The surface covered by this antibody Fv lay on sll1512, an uncharacterized helix-turn-helix transcriptional regulator from Synechocystis. It combined a helical face bearing threonines and charged side chains, neighboring strands, and a proline-rich loop. All structures and effects on binding described here were computed by a predictive model, and none was measured in a laboratory.

Target sequence: MEKVFPHTAMTQANADPCFETGHICPIQHVVDLLDNKWSILVLRELFKGQRRTGQLLDALPGCSTKTLTLRLRQLETHGIINRDVYPEIPPRVEYSLTARGREIQPVLIAMHKLGSDWLEQESCECSLLTGEGPN

Starting Fv: VH: EVQLVQSGAEVKKPGSSVKVSCKASGGSFSSYLSSWVRQAPGQGLEWMGVIYPAAGVTNYAQKFQGRVTITADESTSTAYMELSSLRSEDTAVYYCARQEYGDFVYYFAYWGQGTLVTVSS VL: NFMLTQPHSVSESPGKTVTISCTRSSGSIDDNFVQWYQQRPGSAPTTVIYEDSNRPSGVPDRFSGSIDSSSNSASLTISGLKTEDEADYYCQSYDISSDSFVFGGGTKLTVL

Predicted structure:
């Protein structure tokens, strides 16, 4: 039995208290932070440890420099990642998770588990989250 | 509040070299890039090259490879551009410009006033 | 290697709106940010838009920048045109493959 049914915009929108009162829906709040696949995939890489910009680009084929820069700034602005500039020769910019950023780990672990379950049927592999862990 | 002041206009003969200076004031310099951009009369802007003074690393546009040398003296907050083997086509206004280092290196936030270099016999 | 193509000139009356286009010849306009510089006659360029759509402090909000991915172009829009807006305008982007800064050919804006 298919669960597809016609939607009336009035019925669905009006039934959700998060839309009617200016109340901030907790799920919507997280979605606003993680609303792009590149934001999520950047976080996946940062759970593996500190990364330079070039390492992130290499790990995320198809992500443009502009896209990566915007995603990193959004994450930094929301307190999810640190950006550290080291005055070395040559100069080095590194990104790492904050304590607040590490709180996202259960979400990514759940995504990884679901994807692993589905991909066992599709012969597709993806790196596990193998970083040094939260700290 | 970075201000860039360049050396004065120069008249040069073909085959000679010119060295233009660009002195910065009012900023921290360990986290910036210094670029040079030129503009021939009635023409558009043309990027020549960049230096990261803290590391002494340079990158030059292919058109100027072998003729341009960009240097910096951190003790005087001064960048230099030297262009050799001058031709009449090198007559232009030469600008220095500053960029913030890090993830924000894609635009020229501050510009010098320009230095006219005229190459004529 | 790519080029940024701008119209050679545009004109419009005071109080009206003008849009200056900047079309990228190969690769995607979305690969890196686009900047816009204003150059009044006899003066050095100044930044009016950086990173596609941001205005530096002191630039009036009647200047706006946008990206149109479908036409592979950026645009500078100036509303409420003033005679002081008469200048040359240059777009600029970065070519990752050659580590080079690329300027458009420039557009002369005349305010009639």
């Amino acid at each position: 039995m298919e669960k597809v049914f016609p939607h009336t915009a009035m019925t669905q929108a009006n039934a959700d208290p998060c839309f009617e009162t200016g109340h901030i829906c907790p799920i919507q709040h997280v979605v606003d932070l993680l609303d792009n696949k590149w934001s999520i995939l950047v976080l996946r890489e940062l759970f593996k440890g500190q990364r330079r910009t070039g390492q992130l680009l290499d790990a995320l084929p198809g992500c443009s420099t502009k896209t990566l820069t915007l995603r990193l700034r959004q994450l930094e602005t929301h307190g999810i990642i640190n950006r550290d500039v080291y005055p070395e020769i040559p100069p080095r910019v590194e990104y790492s998770l904050t304590a607040r950023g590490r709180e996202i780990q259960p979400v990514l672990i759940a995504m990884h588990k679901l994807g692993s379950d589905w991909l066992e049927q599709e012969s597709c592999e993806c790196s596990l989250l193998t970083g040094e862990g939260p700290n | 509040e970075v201000q860039l002041v360049q050396s004065g206009a120069e008249v040069k003969k073909p085959g000679s070299s010119v060295k233009v200076s660009c002195k910065a004031s009012g900023g921290s310099f360990s986290s910036y890039l210094s670029s040079w951009v030129r503009q021939a009369p009635g023409q558009g802007l043309e990027w020549m090259g960049v230096i990261y003074p803290a590391a002494g690393v340079t990158n030059y546009a292919q058109k100027f490879q072998g003729r341009v040398t960009i240097t910096a003296d951190e003790s005087t907050s001064t960048a230099y551009m030297e262009l050799s083997s001058l031709r009449s086509e090198d007559t232009a206004v030469y600008y220095c410009a500053r960029q913030e280092y890090g993830d924000f290196v894609y635009y020229f936030a501050y510009w010098g006033q320009g230095t006219l270099v005229t190459v004529s016999s | 290697n790519f080029m940024l193509t701008q119209p050679h000139s545009v004109s419009e009356s005071p109080g009206k709106t003008v849009t200056i286009s900047c079309t990228r010849s190969s690769g995607s306009i979305d690969d890196n940010f686009v900047q816009w510089y204003q150059q009044r006659p006899g003066s050095a360029p100044t930044t009016v838009i950086y990173e596609d759509s941001n205005r530096p402090s002191g630039v009036p909000d009647r200047f706006s920048g946008s990206i149109d991915s479908s036409s592979n172009s950026a645009s500078l829009t100036i509303s409420g045109l003033k005679t002081e807006d008469e200048a040359d305008y240059y777009c600029q982007s970065y070519d990752i493959s050659s580590d080079s800064f690329v300027f458009g050919g420039g557009t002369k804006l005349t305010v009639l």

Numbering is sequential along each chain. Antibody residues are marked heavy-chain or light-chain, and unmarked residues belong to the target. Each candidate was made from, and compared with, the best design so far, called the baseline.

The first candidate changed G to Y at heavy-chain position 102, in CDR-H3, and outperformed the starting design in silico. The model had been unable to place the original Fv reliably, but the tyrosine now lay against the strand residue R83 and hydrogen-bonded to it. A flat ring with a hydroxyl suits arginine, and probably supplied an anchor that glycine could not. This became the baseline.

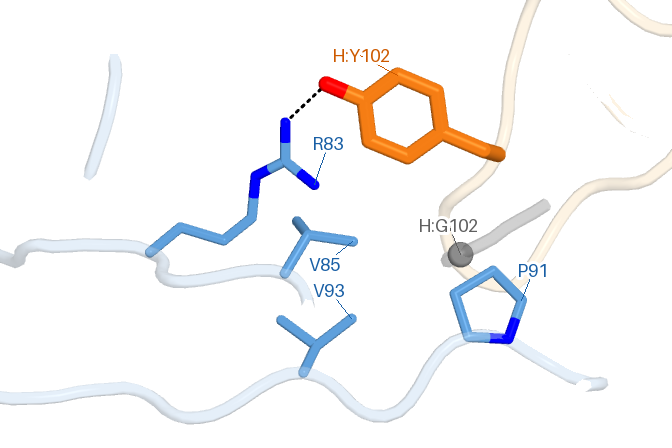
G to Y at heavy-chain position 102, with the old side chain gray, the new one orange, and target R83, V85, P91 and V93 blue. Throughout, dashed lines are the polar contacts of just the one model drawn; the description keeps to bonds found in a majority of the models.

Changing Y to F at heavy-chain position 52, in CDR-H2, left predicted binding about the same. Tyrosine had rested against loop residues P87, E88 and I89; phenylalanine kept P87 and I89, suggesting that the hydroxyl was dispensable. The Fv shifted, gaining hydrogen bonds to the loop backbone while losing contacts with R83, Y95 and T53. The baseline stood.

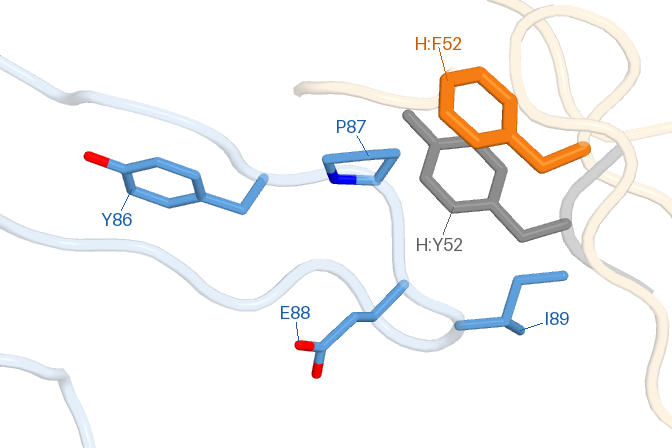
Y to F at heavy-chain position 52, with target Y86, P87, E88 and I89.

The next candidate combined heavy-chain changes A to F at position 55, Y to G at 102 and Y to I at 106 with D to Y at light-chain position 30. It was far inferior by the score and was discarded. No reliable pose remained. Previously, heavy-chain A55 had touched P87, heavy-chain Y106 had lacked a steady partner, and light-chain D30 had made a salt bridge with K66 and a backbone hydrogen bond to S64. Removing the tyrosine from R83 plausibly contributed, but no change was isolated.

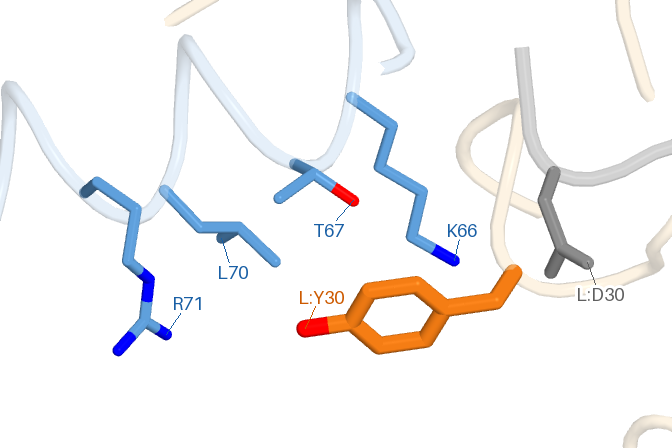
D to Y at light-chain position 30, with target K66, T67, L70 and R71.

A change of D to Y at light-chain position 31, in CDR-L1, was predicted to weaken binding and was not kept. The aspartate's backbone had hydrogen-bonded to the backbones of T65 and K66; with tyrosine, the Fv's placement became uncertain. A bulky ring may have fitted poorly so close to the helix.

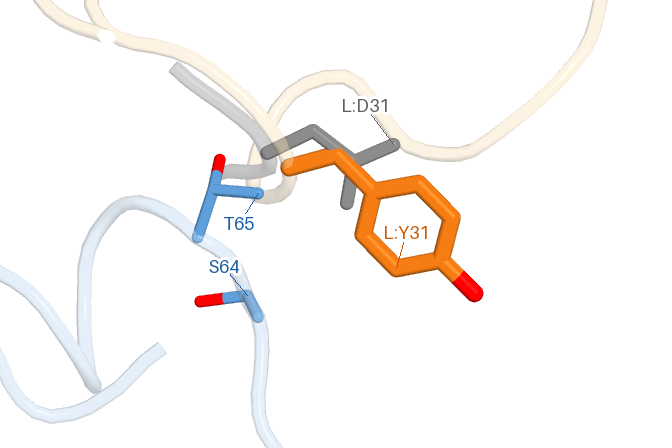
D to Y at light-chain position 31, with target S64 and T65.

With T to L at heavy-chain position 58, in CDR-H2, the Fv was less likely to bind, by the model. Threonine had only grazed I89, yet the leucine version had no dependable pose, a result that so faint a contact did not explain. Threonine stayed.

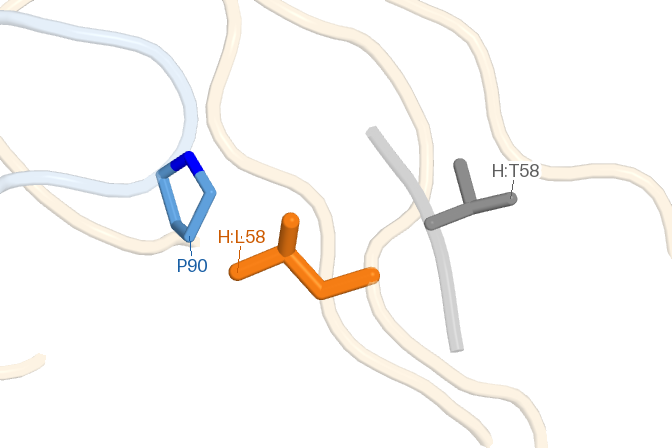
T to L at heavy-chain position 58, with target P90 and the old binder overlaid on the new pose.

The predicted effect of A to D at heavy-chain position 109, in CDR-H3, was neutral. Neither residue touched the target consistently. A shifted pose traded contacts at S64 and T65 for others at I89, P90 and V93, and the baseline was retained.

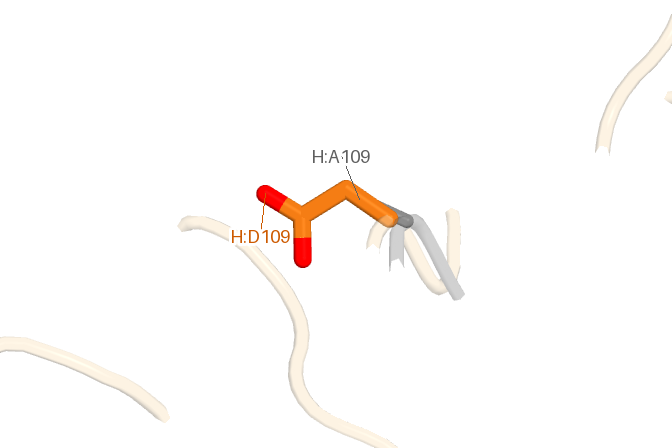
A to D at heavy-chain position 109, with the old binder overlaid on the new pose and no target residue near enough to draw.

Pairing Y to F at heavy-chain position 52 with E to Y at heavy-chain position 100 was predicted to strengthen binding. The phenylalanine kept P87 and I89 and exchanged E88 for P91, a nonpolar setting suited to its ring. The new tyrosine brushed R73, where glutamate had made no steady contact, and heavy-chain Y102 reached T69 and the R73 backbone. Since the phenylalanine alone had been neutral, the gain probably came from position 100 or from the combination. Both changes entered the baseline.

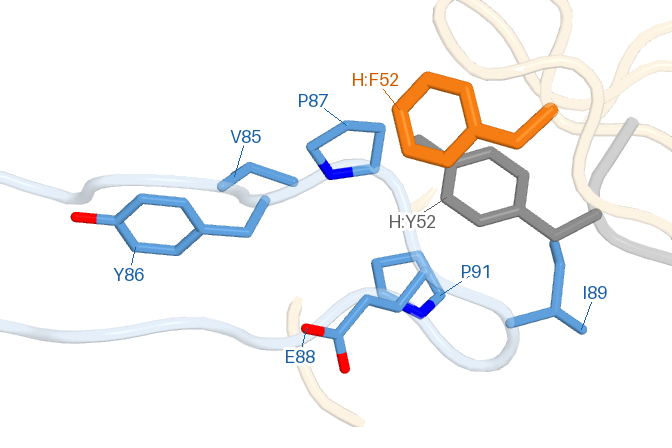
Y to F at heavy-chain position 52, with target V85 through I89 and P91.

Another candidate carried heavy-chain changes A to S at position 55, V to I at 105 and A to D at 109, plus I to N at light-chain position 96. It proved superior by the score. Serine preserved alanine's contact with P87 and added a hydrogen bond to its backbone. Isoleucine settled against T69, whereas the shorter valine had only skimmed T69 and R73. The other two positions had no steady contact before or after. Nearby, heavy-chain Y100 gained a hydrogen bond to R73. No single change could be credited, and all four were carried forward.

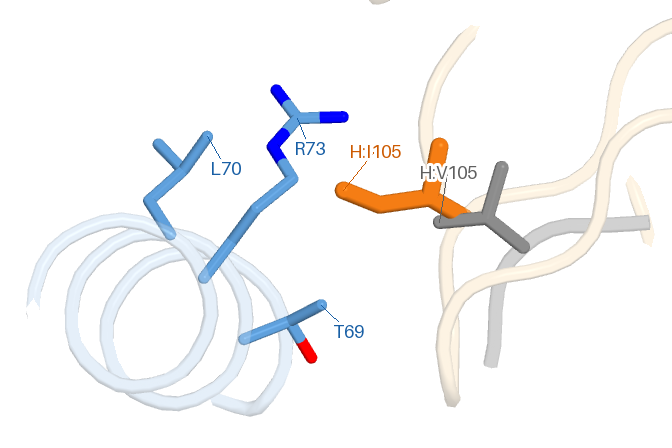
V to I at heavy-chain position 105, with target T69, L70 and R73.

Together, F to R at heavy-chain position 52 and F to T at heavy-chain position 104 underperformed in silico. The first ring had spanned V85, P87, I89 and P91, of which arginine retained only I89. The second had covered T53, L57 and T65; threonine kept T65 and hydrogen-bonded to T69. The polar replacements apparently failed to repay the lost packing, though their shares could not be separated. Both rings were kept.

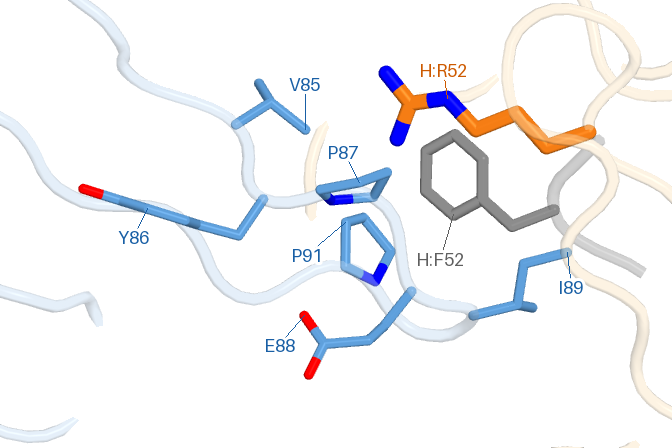
F to R at heavy-chain position 52, with target V85 through I89 and P91.

For Y to V at heavy-chain position 102, the predicted effect was strongly negative. In the baseline, tyrosine lay among L72, R73, E76 and R83, hydrogen-bonding to E76 and the L72 backbone. Valine scarcely reached T69 and R73, presumably because it lacked the length and hydroxyl needed to join helix and strand. The change was dropped.

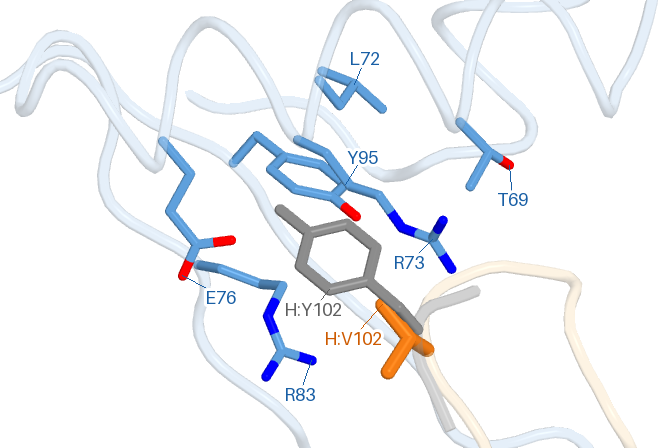
Y to V at heavy-chain position 102, with target T69, L72, R73, E76, R83 and Y95.

Changing Y to G at heavy-chain position 102 made binding less likely, by the model. The tyrosine's network gave way to glancing contacts with R83 and V93, and the Fv shifted. The penalty was smaller than for valine, perhaps because flexible glycine let the loop resettle. Tyrosine remained in the baseline.

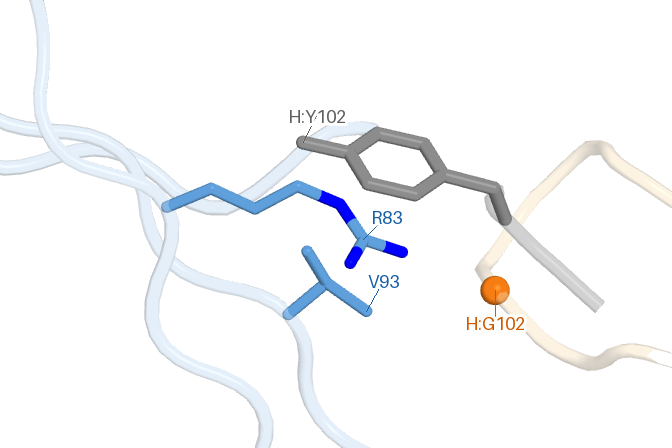
Y to G at heavy-chain position 102, with target R83 and V93 and the old binder overlaid on the new pose.

Heavy-chain changes V to W at position 50, Y to W at 101 and F to Q at 104 were then joined by F to Y at light-chain position 33. This candidate greatly underperformed in silico and was set aside. Heavy-chain position 50 moved its contact from I89 to P91, while heavy-chain W101 added V85 and V93 to P91. The glutamine lost T53 and L57, and light-chain Y33 kept K66 but lost L70. Heavy-chain F52 also parted from V85, P87 and P91, so the tryptophans may have displaced existing packing, although none of these changes was tested alone.

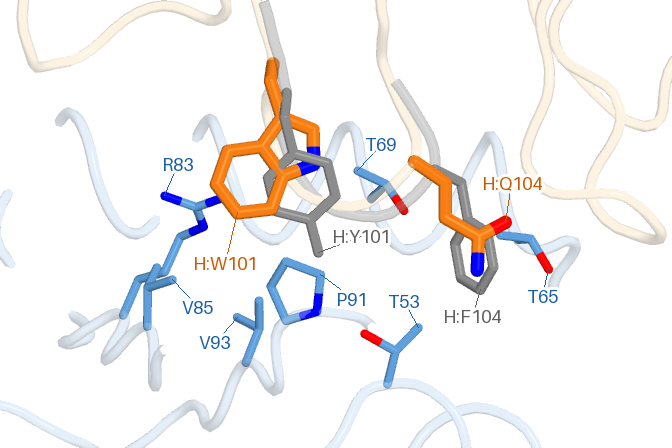
Y to W at heavy-chain position 101 and F to Q at 104, with target T53, T65, T69, R83, V85, P91 and V93.

A change of D to M at light-chain position 31 was about equal by the score, leaving the baseline in place. Both residues hydrogen-bonded to T65 through their backbone. The charge therefore seemed unnecessary, and a flexible side chain was tolerated where tyrosine had not been.

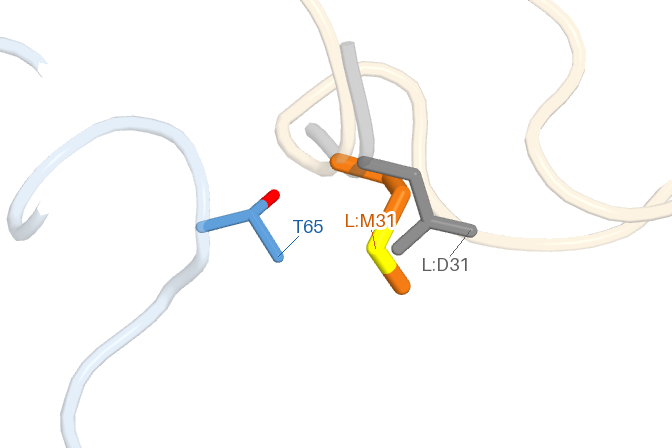
D to M at light-chain position 31, with target T65.

The predicted effect of V to A at heavy-chain position 57, in CDR-H2, was positive. Valine had contacted E88 and I89, while alanine touched only E88. Elsewhere, heavy-chain D103 exchanged packing against V93 for T53. A smaller residue may have eased the fit, but the contacts offered no clear explanation. The change was kept.

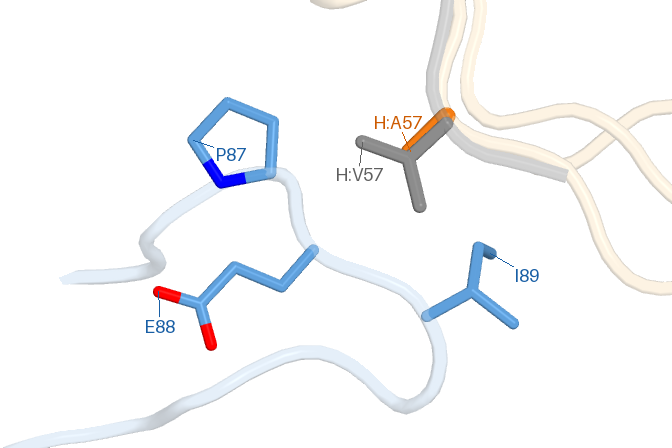
V to A at heavy-chain position 57, with target P87, E88 and I89.

That candidate was the best overall, far superior to the start by the score and with a confidently predicted interface. It had acquired heavy-chain F52, S55, A57, Y100, Y102, I105 and D109, and light-chain N96.

Final Fv: VH: EVQLVQSGAEVKKPGSSVKVSCKASGGSFSSYLSSWVRQAPGQGLEWMGVIFPASGATNYAQKFQGRVTITADESTSTAYMELSSLRSEDTAVYYCARQYYYDFIYYFDYWGQGTLVTVSS VL: NFMLTQPHSVSESPGKTVTISCTRSSGSIDDNFVQWYQQRPGSAPTTVIYEDSNRPSGVPDRFSGSIDSSSNSASLTISGLKTEDEADYYCQSYDNSSDSFVFGGGTKLTVL

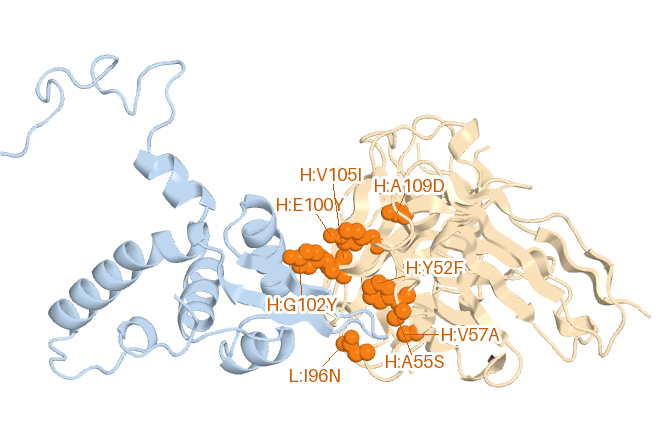
The final complex, with the target pale blue, the binder pale orange, and side chains that differ from the start as orange spheres.

The predictions most clearly favored tyrosine at heavy-chain position 102, joining L72, R73 and E76 on the helix to R83 on the strand. Around it, the preferred design had heavy-chain Y100 hydrogen-bonded to R73, heavy-chain I105 against T69 and heavy-chain F104 over T53 and T65. Heavy-chain F52 and Y101 laid aromatic rings on the nonpolar patch from V85 to P91, with small heavy-chain S55 and A57 alongside. Acidic residues met the target's positive charges: heavy-chain D103 at R83, light-chain E51 at R73 and light-chain D52 at K66, although these were never varied.

The model disfavored valine or glycine at heavy-chain position 102, leucine at heavy-chain position 58 and tyrosine at light-chain position 31. On the less direct evidence of combined changes, it also disfavored polar replacements for the two heavy-chain phenylalanines at 52 and 104, and tryptophans crowded against the proline-rich loop.